# Minibinder edits against a pyridoxamine 5'-phosphate oxidase domain protein

The target is Pyridoxamine 5'-phosphate oxidase N-terminal domain-containing protein.

Target sequence: MSTIPEKFADLFTVQKKAFAYLALVKKDGTPQVTPVWFDFDGMHIIINTARGRVKDKILHKHPKIALAIQDPDNAYRYIQVRGKVIAETEVGGYEMICQLNQKYHGNLNYPKRPEVRVTYEILPEHFSTMG

Starting binder: DKATPEEYRQYEKLAGDLEELQAAARTNPEFARNFREYRRLFYLLQSGVATRANFELFEELHELLKEAQAVQASGGDPSAILERARRLR

Predicted starting complex, target first:
């Protein structure tokens, strides 16, 4: 069982507001990296996207992922996480992106769109750090 | 029915434990599930749109999670406390 290295636990807090840079590999082997908002419940990394987007399609079918979380106040300090998707749900998906909007922008007013939000839970398995 | 100004001041005091409770969830999946609801309520209260019911639940969950944290820290089993918290939500 892997746990967050203590010296980097601050990067997973609400107050730090760090972005996660999510790395995925498409079925044809092509890599994709995008910044995402995330939350952390002490055990799992939580991300949210819209059904049908490239991130959603990849996460749904290919659960192995990596992400880098860089200290927004120190570019030379970061944690790389490798892990896997262990759960996904549409239940409460819009409310979850509103919660993330509160974390990063200070309000719950995420624009409603004709889309279905899906929340993915990621179990961290391995860590590599710098700084 | 909206939370009162006094309830918002008390929320700020209780919410000071957010990082500590997140850390306590690290090795206990049931603690982590309860912490998610606690954090959802924290976001509602922080946003200014929480109801009195939201605040009351946040306060009850805070008490139970603090109790569970203390039991865990002493090497005890917090399962019964965490089950009471699950039933609240």
């Amino acid at each position: 069982m892997s746990t967050i290295p203590e010296k980097f636990a601050d990067l997973f807090t609400v107050q730090k507001k760090a972005f996660a840079y999510l790395a995925l590999v498409k079925k044809d082997g092509t890599p994709q990296v995008t910044p995402v908002w995330f939350d952390f419940d002490g055990m799992h990394i939580i991300i949210n996207t819209a059904r049908g987007r490239v991130k959603d399609k990849i996460l749904h079918k290919h659960p192995k992922i990596a992400l880098a979380i860089q200290d927004p106040d120190n570019a030379y300090r970061y944690i790389q996480v490798r892990g896997k998707v262990i759960a996904e749900t549409e239940v409460g998906g819009y409310e979850m992106i509103c919660q993330l909007n509160q974390k990063y922008h200070g309000n719950l007013n995420y624009p409603k769109r004709p889309e279905v939000r899906v929340t993915y839970e990621i179990l961290p398995e391995h860590f590599s750090t710098m700084g | 029915d909206k939370a009162t100004p006094e309830e918002y001041r008390q929320y700020e005091k209780l919410a000071g434990d957010l990082e500590e409770l997140q850390a306590a969830a690290r090795t206990n999946p049931e603690f982590a599930r309860n912490f998610r609801e606690y954090r959802r309520l924290f976001y509602l209260l922080q946003s200014g749109v929480a109801t009195r019911a939201n605040f009351e639940l946040f306060e009850e969950l805070h008490e139970l999670l603090k109790e569970a944290q203390a039991v865990q820290a002493s090497g005890g089993d917090p399962s019964a406390i965490l089950e009471r918290a699950r039933r609240l939500r």

All structures and binding effects described here are computed predictions, not measurements.

## Round 1: L to F at position 44

Grafting this edit onto the starting binder, the first parent sequence, greatly loosens its predicted grip on the target. L44, in binder helix 2, only grazes target L108, and with phenylalanine there is no reliable bound structure. The ring may be too bulky, but so light a contact explains little.

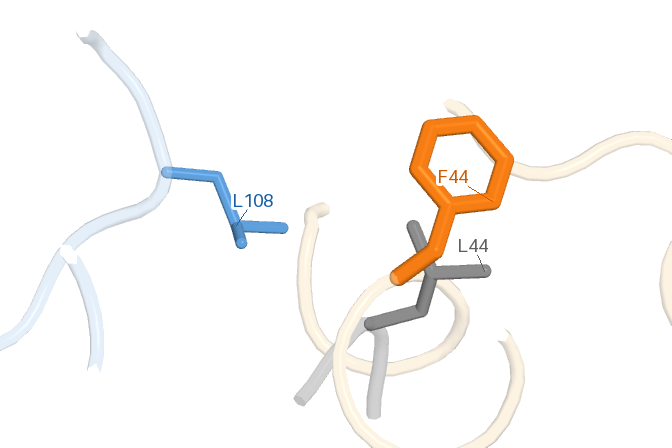
L to F at position 44 beside target L108, with the old side chain gray, the new one orange and target residues blue. Here and below, any dashes link polar atoms that lie close in one sampled model; the description keeps to bonds found in a majority of the models.

## Round 2: R to M at position 26, Y to N at position 43

With these edits in place, predicted binding is far weaker than for the parent sequence. Binder R26, in helix 1, rests against target T3. Binder Y43, in helix 2, lies against target V14, D39, Q99, Q102 and K103 and hydrogen-bonds to D39. The variant cannot be placed with confidence. Losing the tyrosine is the likelier cause, although this round does not separate the edits.

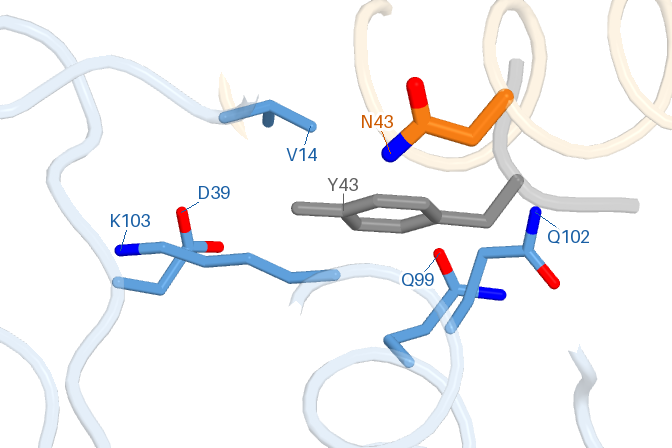
Y to N at position 43 among target V14, D39, Q99, Q102 and K103.

## Round 3: R to Q at position 40, S to N at position 47

Judged against the parent sequence, this variant's modelled hold is looser. In helix 2, Q40 keeps the contact with target Q99 and adds a hydrogen bond to it, while N47 stays against target L108 and hydrogen-bonds to Q102. In helix 1, however, L18 leaves target V14, E19 leaves target T13, and Q22 loses its hydrogen bond to the target F12 backbone. Those losses seem to outweigh the new bonds.

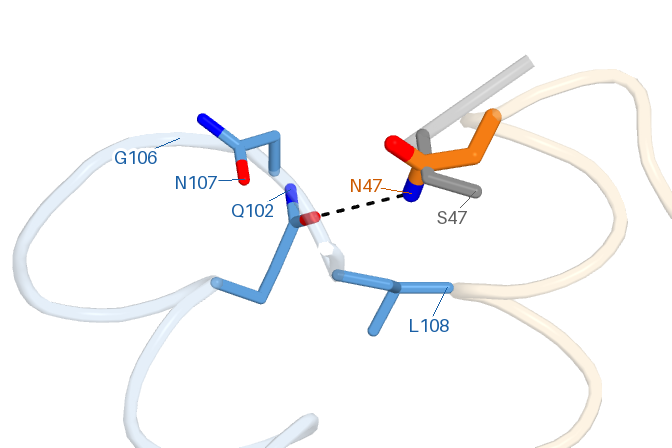
S to N at position 47 near target Q102 and L108.

## Round 4: E to Q at position 19, Y to F at position 43

The predicted affinity of this variant comes out far behind that of the parent sequence. Glutamine removes a helix 1 charge beside target T13, and phenylalanine lacks the hydroxyl that bonds to target D39. No convincing complex forms. The hydroxyl may be important, but either edit could be responsible.

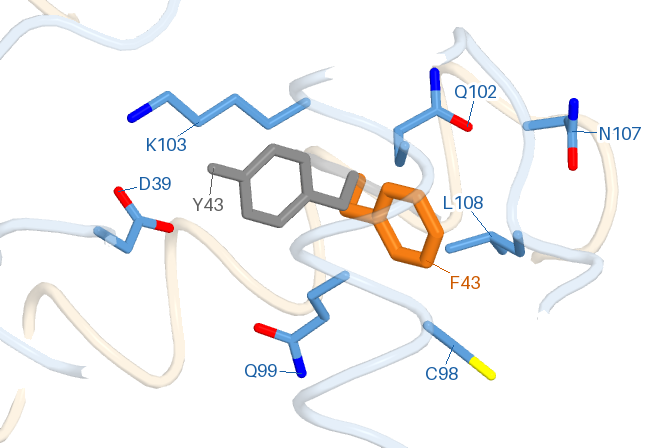
Y to F at position 43, laid onto the parent's pose near target D39, Q99, Q102 and K103.

## Round 5: Y to I at position 43

This edit is expected to leave the binder far less able to bind the target. Isoleucine is hydrophobic but short and branched, and the variant has no dependable binding mode. It probably cannot span the surface from target V14 to K103 as tyrosine does, and it offers target D39 no hydrogen bond.

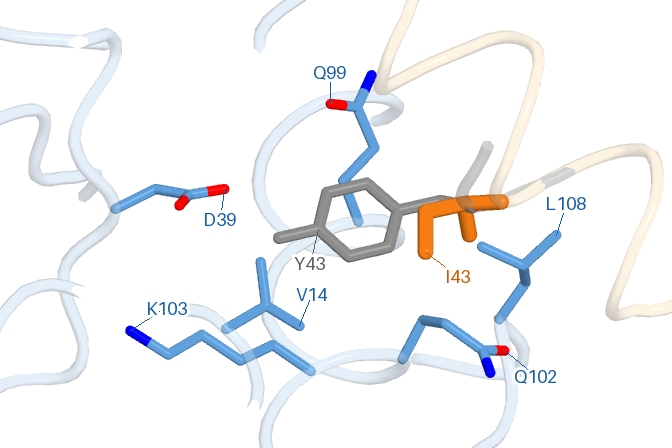
Y to I at position 43, overlaid on the parent's pose among target V14, D39, Q99, Q102 and K103.

## Round 6: R to M at position 40

Against the target, this form is predicted to perform far worse than the parent sequence. Binder R40 lies against target Q99, whereas the methionine variant finds no clear placement. Methionine keeps much of the length but loses the charged, hydrogen-bonding tip, which suggests that polarity matters here.

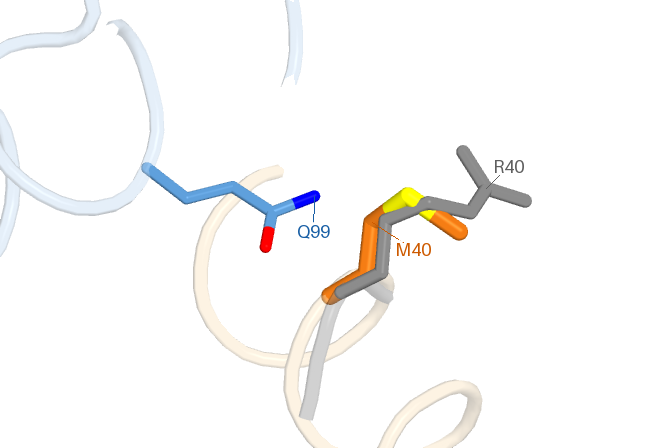
R to M at position 40 beside target Q99.

## Round 7: R to K at position 39

Grafting this edit onto the parent sequence greatly improves its predicted grip. Like the arginine it replaces in helix 2, K39 sits against target D39, forms a salt bridge with it and hydrogen-bonds to the target F40 backbone. The unchanged contacts do not explain the gain, though lysine's compact charged tip may fit more easily. K39 is carried forward in the new parent sequence.

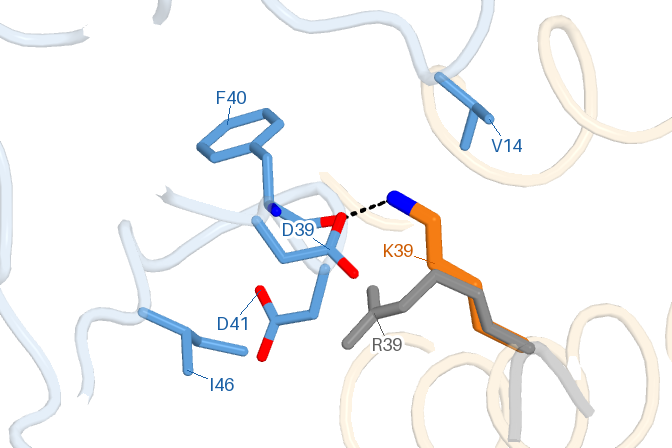
R to K at position 39 near target D39, F40 and D41.

## Round 8: L to I at position 18, R to T at position 40

With this pair in place, computed binding is much weaker than for the parent sequence. Binder L18 normally meets target V14 and R40 meets target Q99, but the variant's position on the target is uncertain. Both new residues branch near the backbone, which helices tend to disfavor, and threonine may fall short of Q99. Neither edit can be blamed alone.

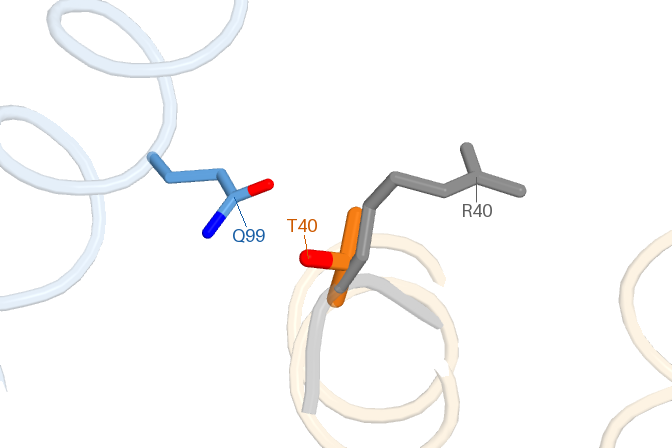
R to T at position 40, laid onto the parent's pose beside target Q99.

## Round 9: P to I at position 29

Compared with the parent sequence, this variant's predicted hold is far looser. P29, early in binder helix 2, nestles against target loop residue M43, and isoleucine yields no trustworthy complex. Since both are nonpolar, proline's contribution may be its shape or its restraint on the backbone.

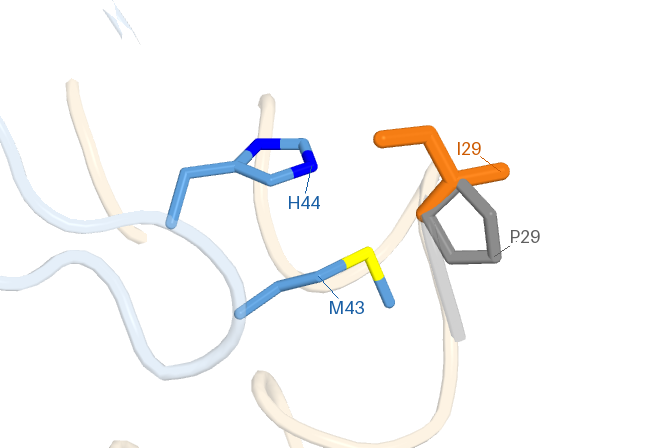
P to I at position 29, overlaid on the parent's pose near target M43 and H44.

## Round 10: R to Q at position 26, Y to P at position 43

Set against the parent sequence, this variant's computed affinity falls far behind. Glutamine shortens the side chain that meets target T3, while proline removes the aromatic ring and its bond to target D39. No reliable arrangement emerges. Proline may also distort helix 2, though the edits are not separated.

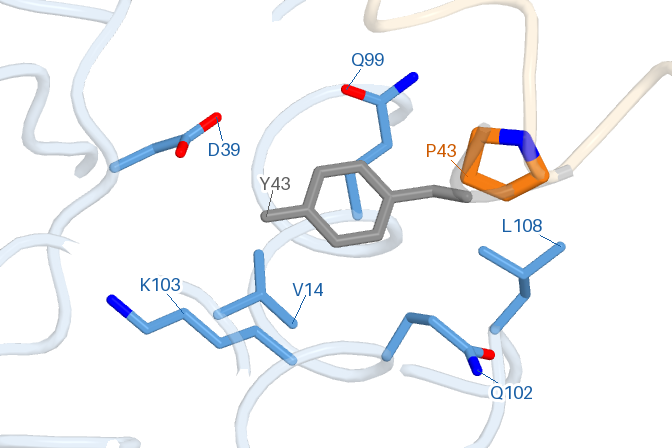
Y to P at position 43 among target V14, D39, Q99, Q102 and K103.

## Round 11: E to D at position 19, A to R at position 23

These edits are expected to leave the binder better able to bind the target. In helix 1, D19 keeps the contact with target T13 using a shorter side chain. A23 has no consistent partner, whereas R23 just brushes target E6. Attraction between those opposite charges may help, but the contact is marginal and neither edit is tested alone. Both join K39 in the parent sequence.

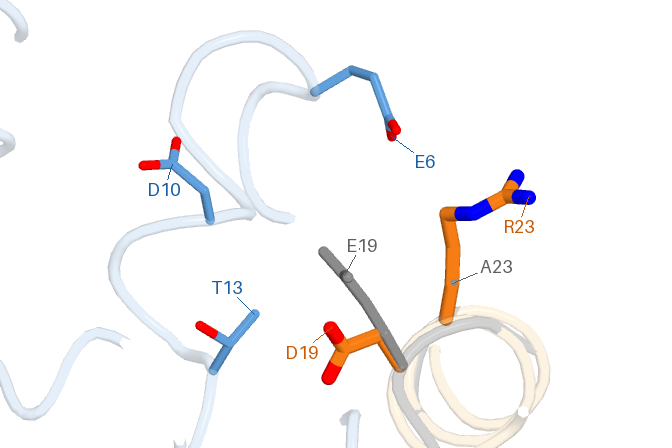
E to D at position 19 and A to R at position 23 near target E6, D10 and T13.

## Round 12: D to L at position 19, R to K at position 36

This form's modelled performance is far worse than that of the parent sequence. Leucine puts a nonpolar group where D19 meets target T13. R36, in helix 2, touches target I46 and forms salt bridges with target D41 and E121. The variant has no credible bound structure. Lysine may be unable to engage both acids as arginine's broad tip does, although the leucine could also be responsible.

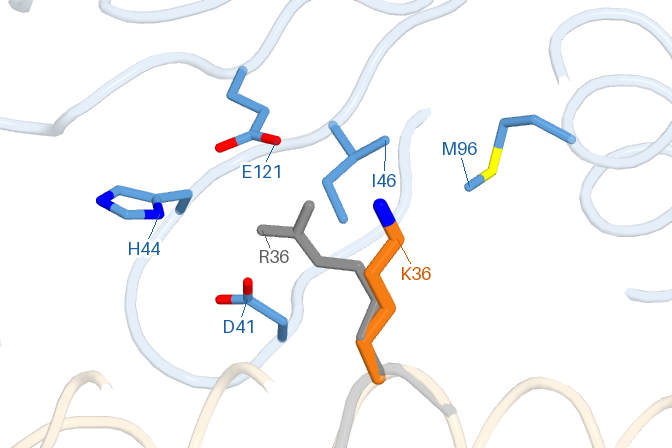
R to K at position 36, laid onto the parent's pose near target D41, I46 and E121.

## Round 13: Y to P at position 43, S to N at position 47

Adding these edits to the parent sequence sharply loosens its predicted grip. P43 touches target Q102 and L108 but gives up V14, D39, Q99 and K103. N47 keeps serine's contact with target L108 and adds a hydrogen bond to Q102, and binder R26 gains a salt bridge with target E6. Meanwhile, binder L18 and F42 leave target V14, and Q46 no longer rests against target Q102. The lost packing appears to dominate.

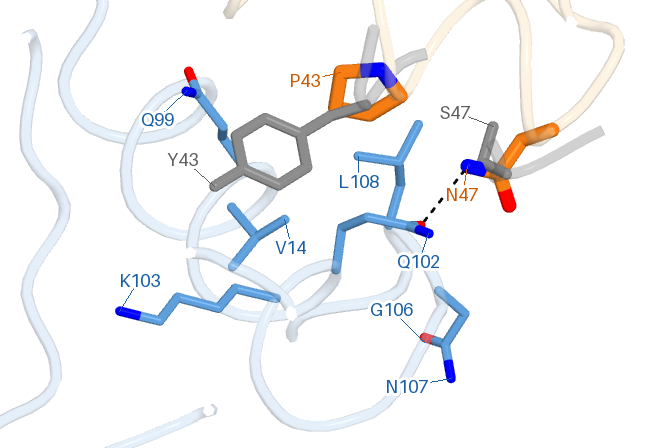
Y to P at position 43 and S to N at position 47 near target V14, Q102 and L108.

## Round 14: Y to N at position 43

With this edit alone, predicted binding is far weaker than for the parent sequence. N43 hydrogen-bonds to target Q99 and touches Q102, but no longer reaches V14, D39 or K103. Binder F42 also leaves target V14, while R26 pairs with target E6. A small polar residue apparently cannot replace tyrosine's coverage.

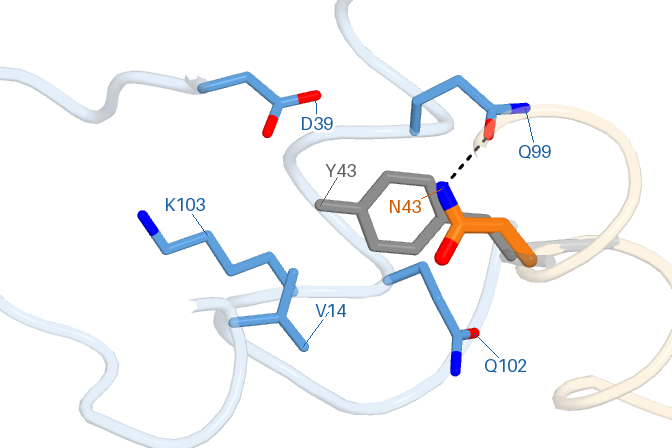
Y to N at position 43 with target V14, D39, Q99, Q102 and K103.

## Round 15: K to Y at position 39

Judged against the parent sequence, this variant's computed hold is much looser. Y39 touches and hydrogen-bonds to target D39, but the salt bridge and the bond to the target F40 backbone are gone. Binder R36 also leaves target I46. New bonds from binder Q22 to the target F40 backbone, and from R26 to target E6 and G42, do not compensate. This suggests that position 39 needs a positive charge.

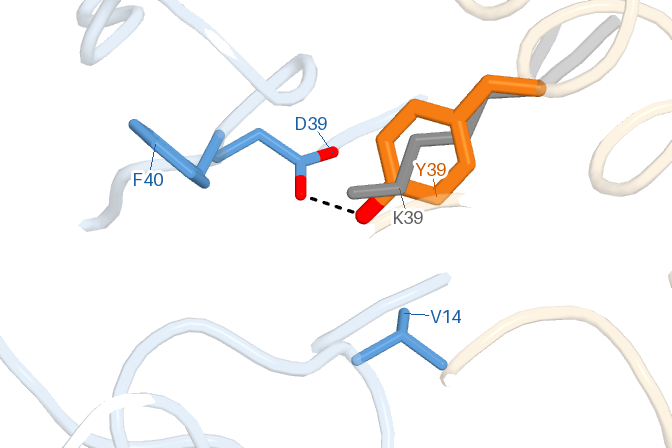
K to Y at position 39 near target V14, D39 and F40.

## Round 16: K to R at position 39, Y to R at position 43

The predicted affinity of this variant trails far behind that of the parent sequence. Both edits alter partners of target D39, and the binder cannot be placed reliably. The first reverses the favorable edit of round 7, and the second swaps the ring for a positive charge near target K103. Both may contribute.

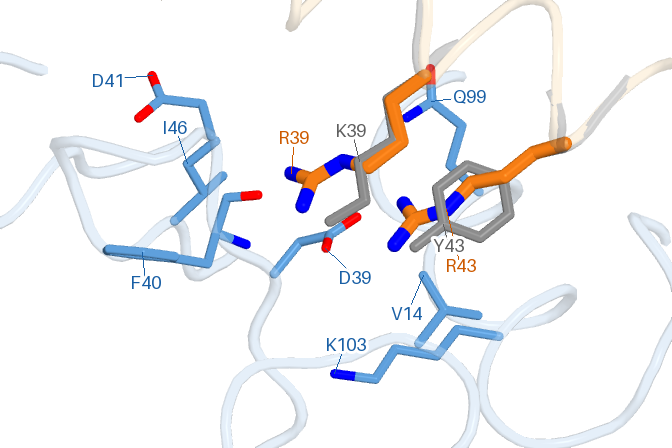
K to R at position 39 and Y to R at position 43, overlaid on the parent's pose near target V14, D39, F40 and K103.

## Final sequence

The best design is the round 11 variant, predicted to bind far better than the start. It carries E to D at position 19, A to R at position 23 and R to K at position 39.

Final binder: DKATPEEYRQYEKLAGDLDELQRAARTNPEFARNFREYKRLFYLLQSGVATRANFELFEELHELLKEAQAVQASGGDPSAILERARRLR

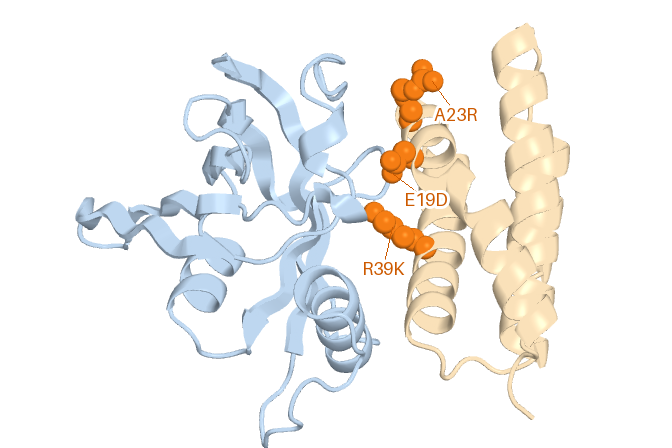
The final complex, with the target pale blue, the binder pale orange and side chains that differ from the start as orange spheres.

## What the target wants from a binder

The predictions favor an interface built on binder helix 2. Position 43 calls for tyrosine, which covers a broad patch and hydrogen-bonds to target D39. At position 39, lysine suits that same acid far better than arginine or tyrosine. Arginine is the supported choice at position 36, between target D41 and E121, though its replacement is tested only in a pair. Position 40 appears to want a long polar side chain against target Q99, and position 29 prefers proline against target M43.

Around this core, the favored designs keep hydrophobic L18 and F42 on target V14, Q22 bonded to the target F12 backbone, and Q46 and S47 against target Q102 and L108. Binder D19 and R23 help as a pair.

The predictions argue against replacing Y43, putting phenylalanine at position 44, or removing the positive charge at positions 39 and 40. They also disfavor variants that gain hydrogen bonds while losing packing around target V14.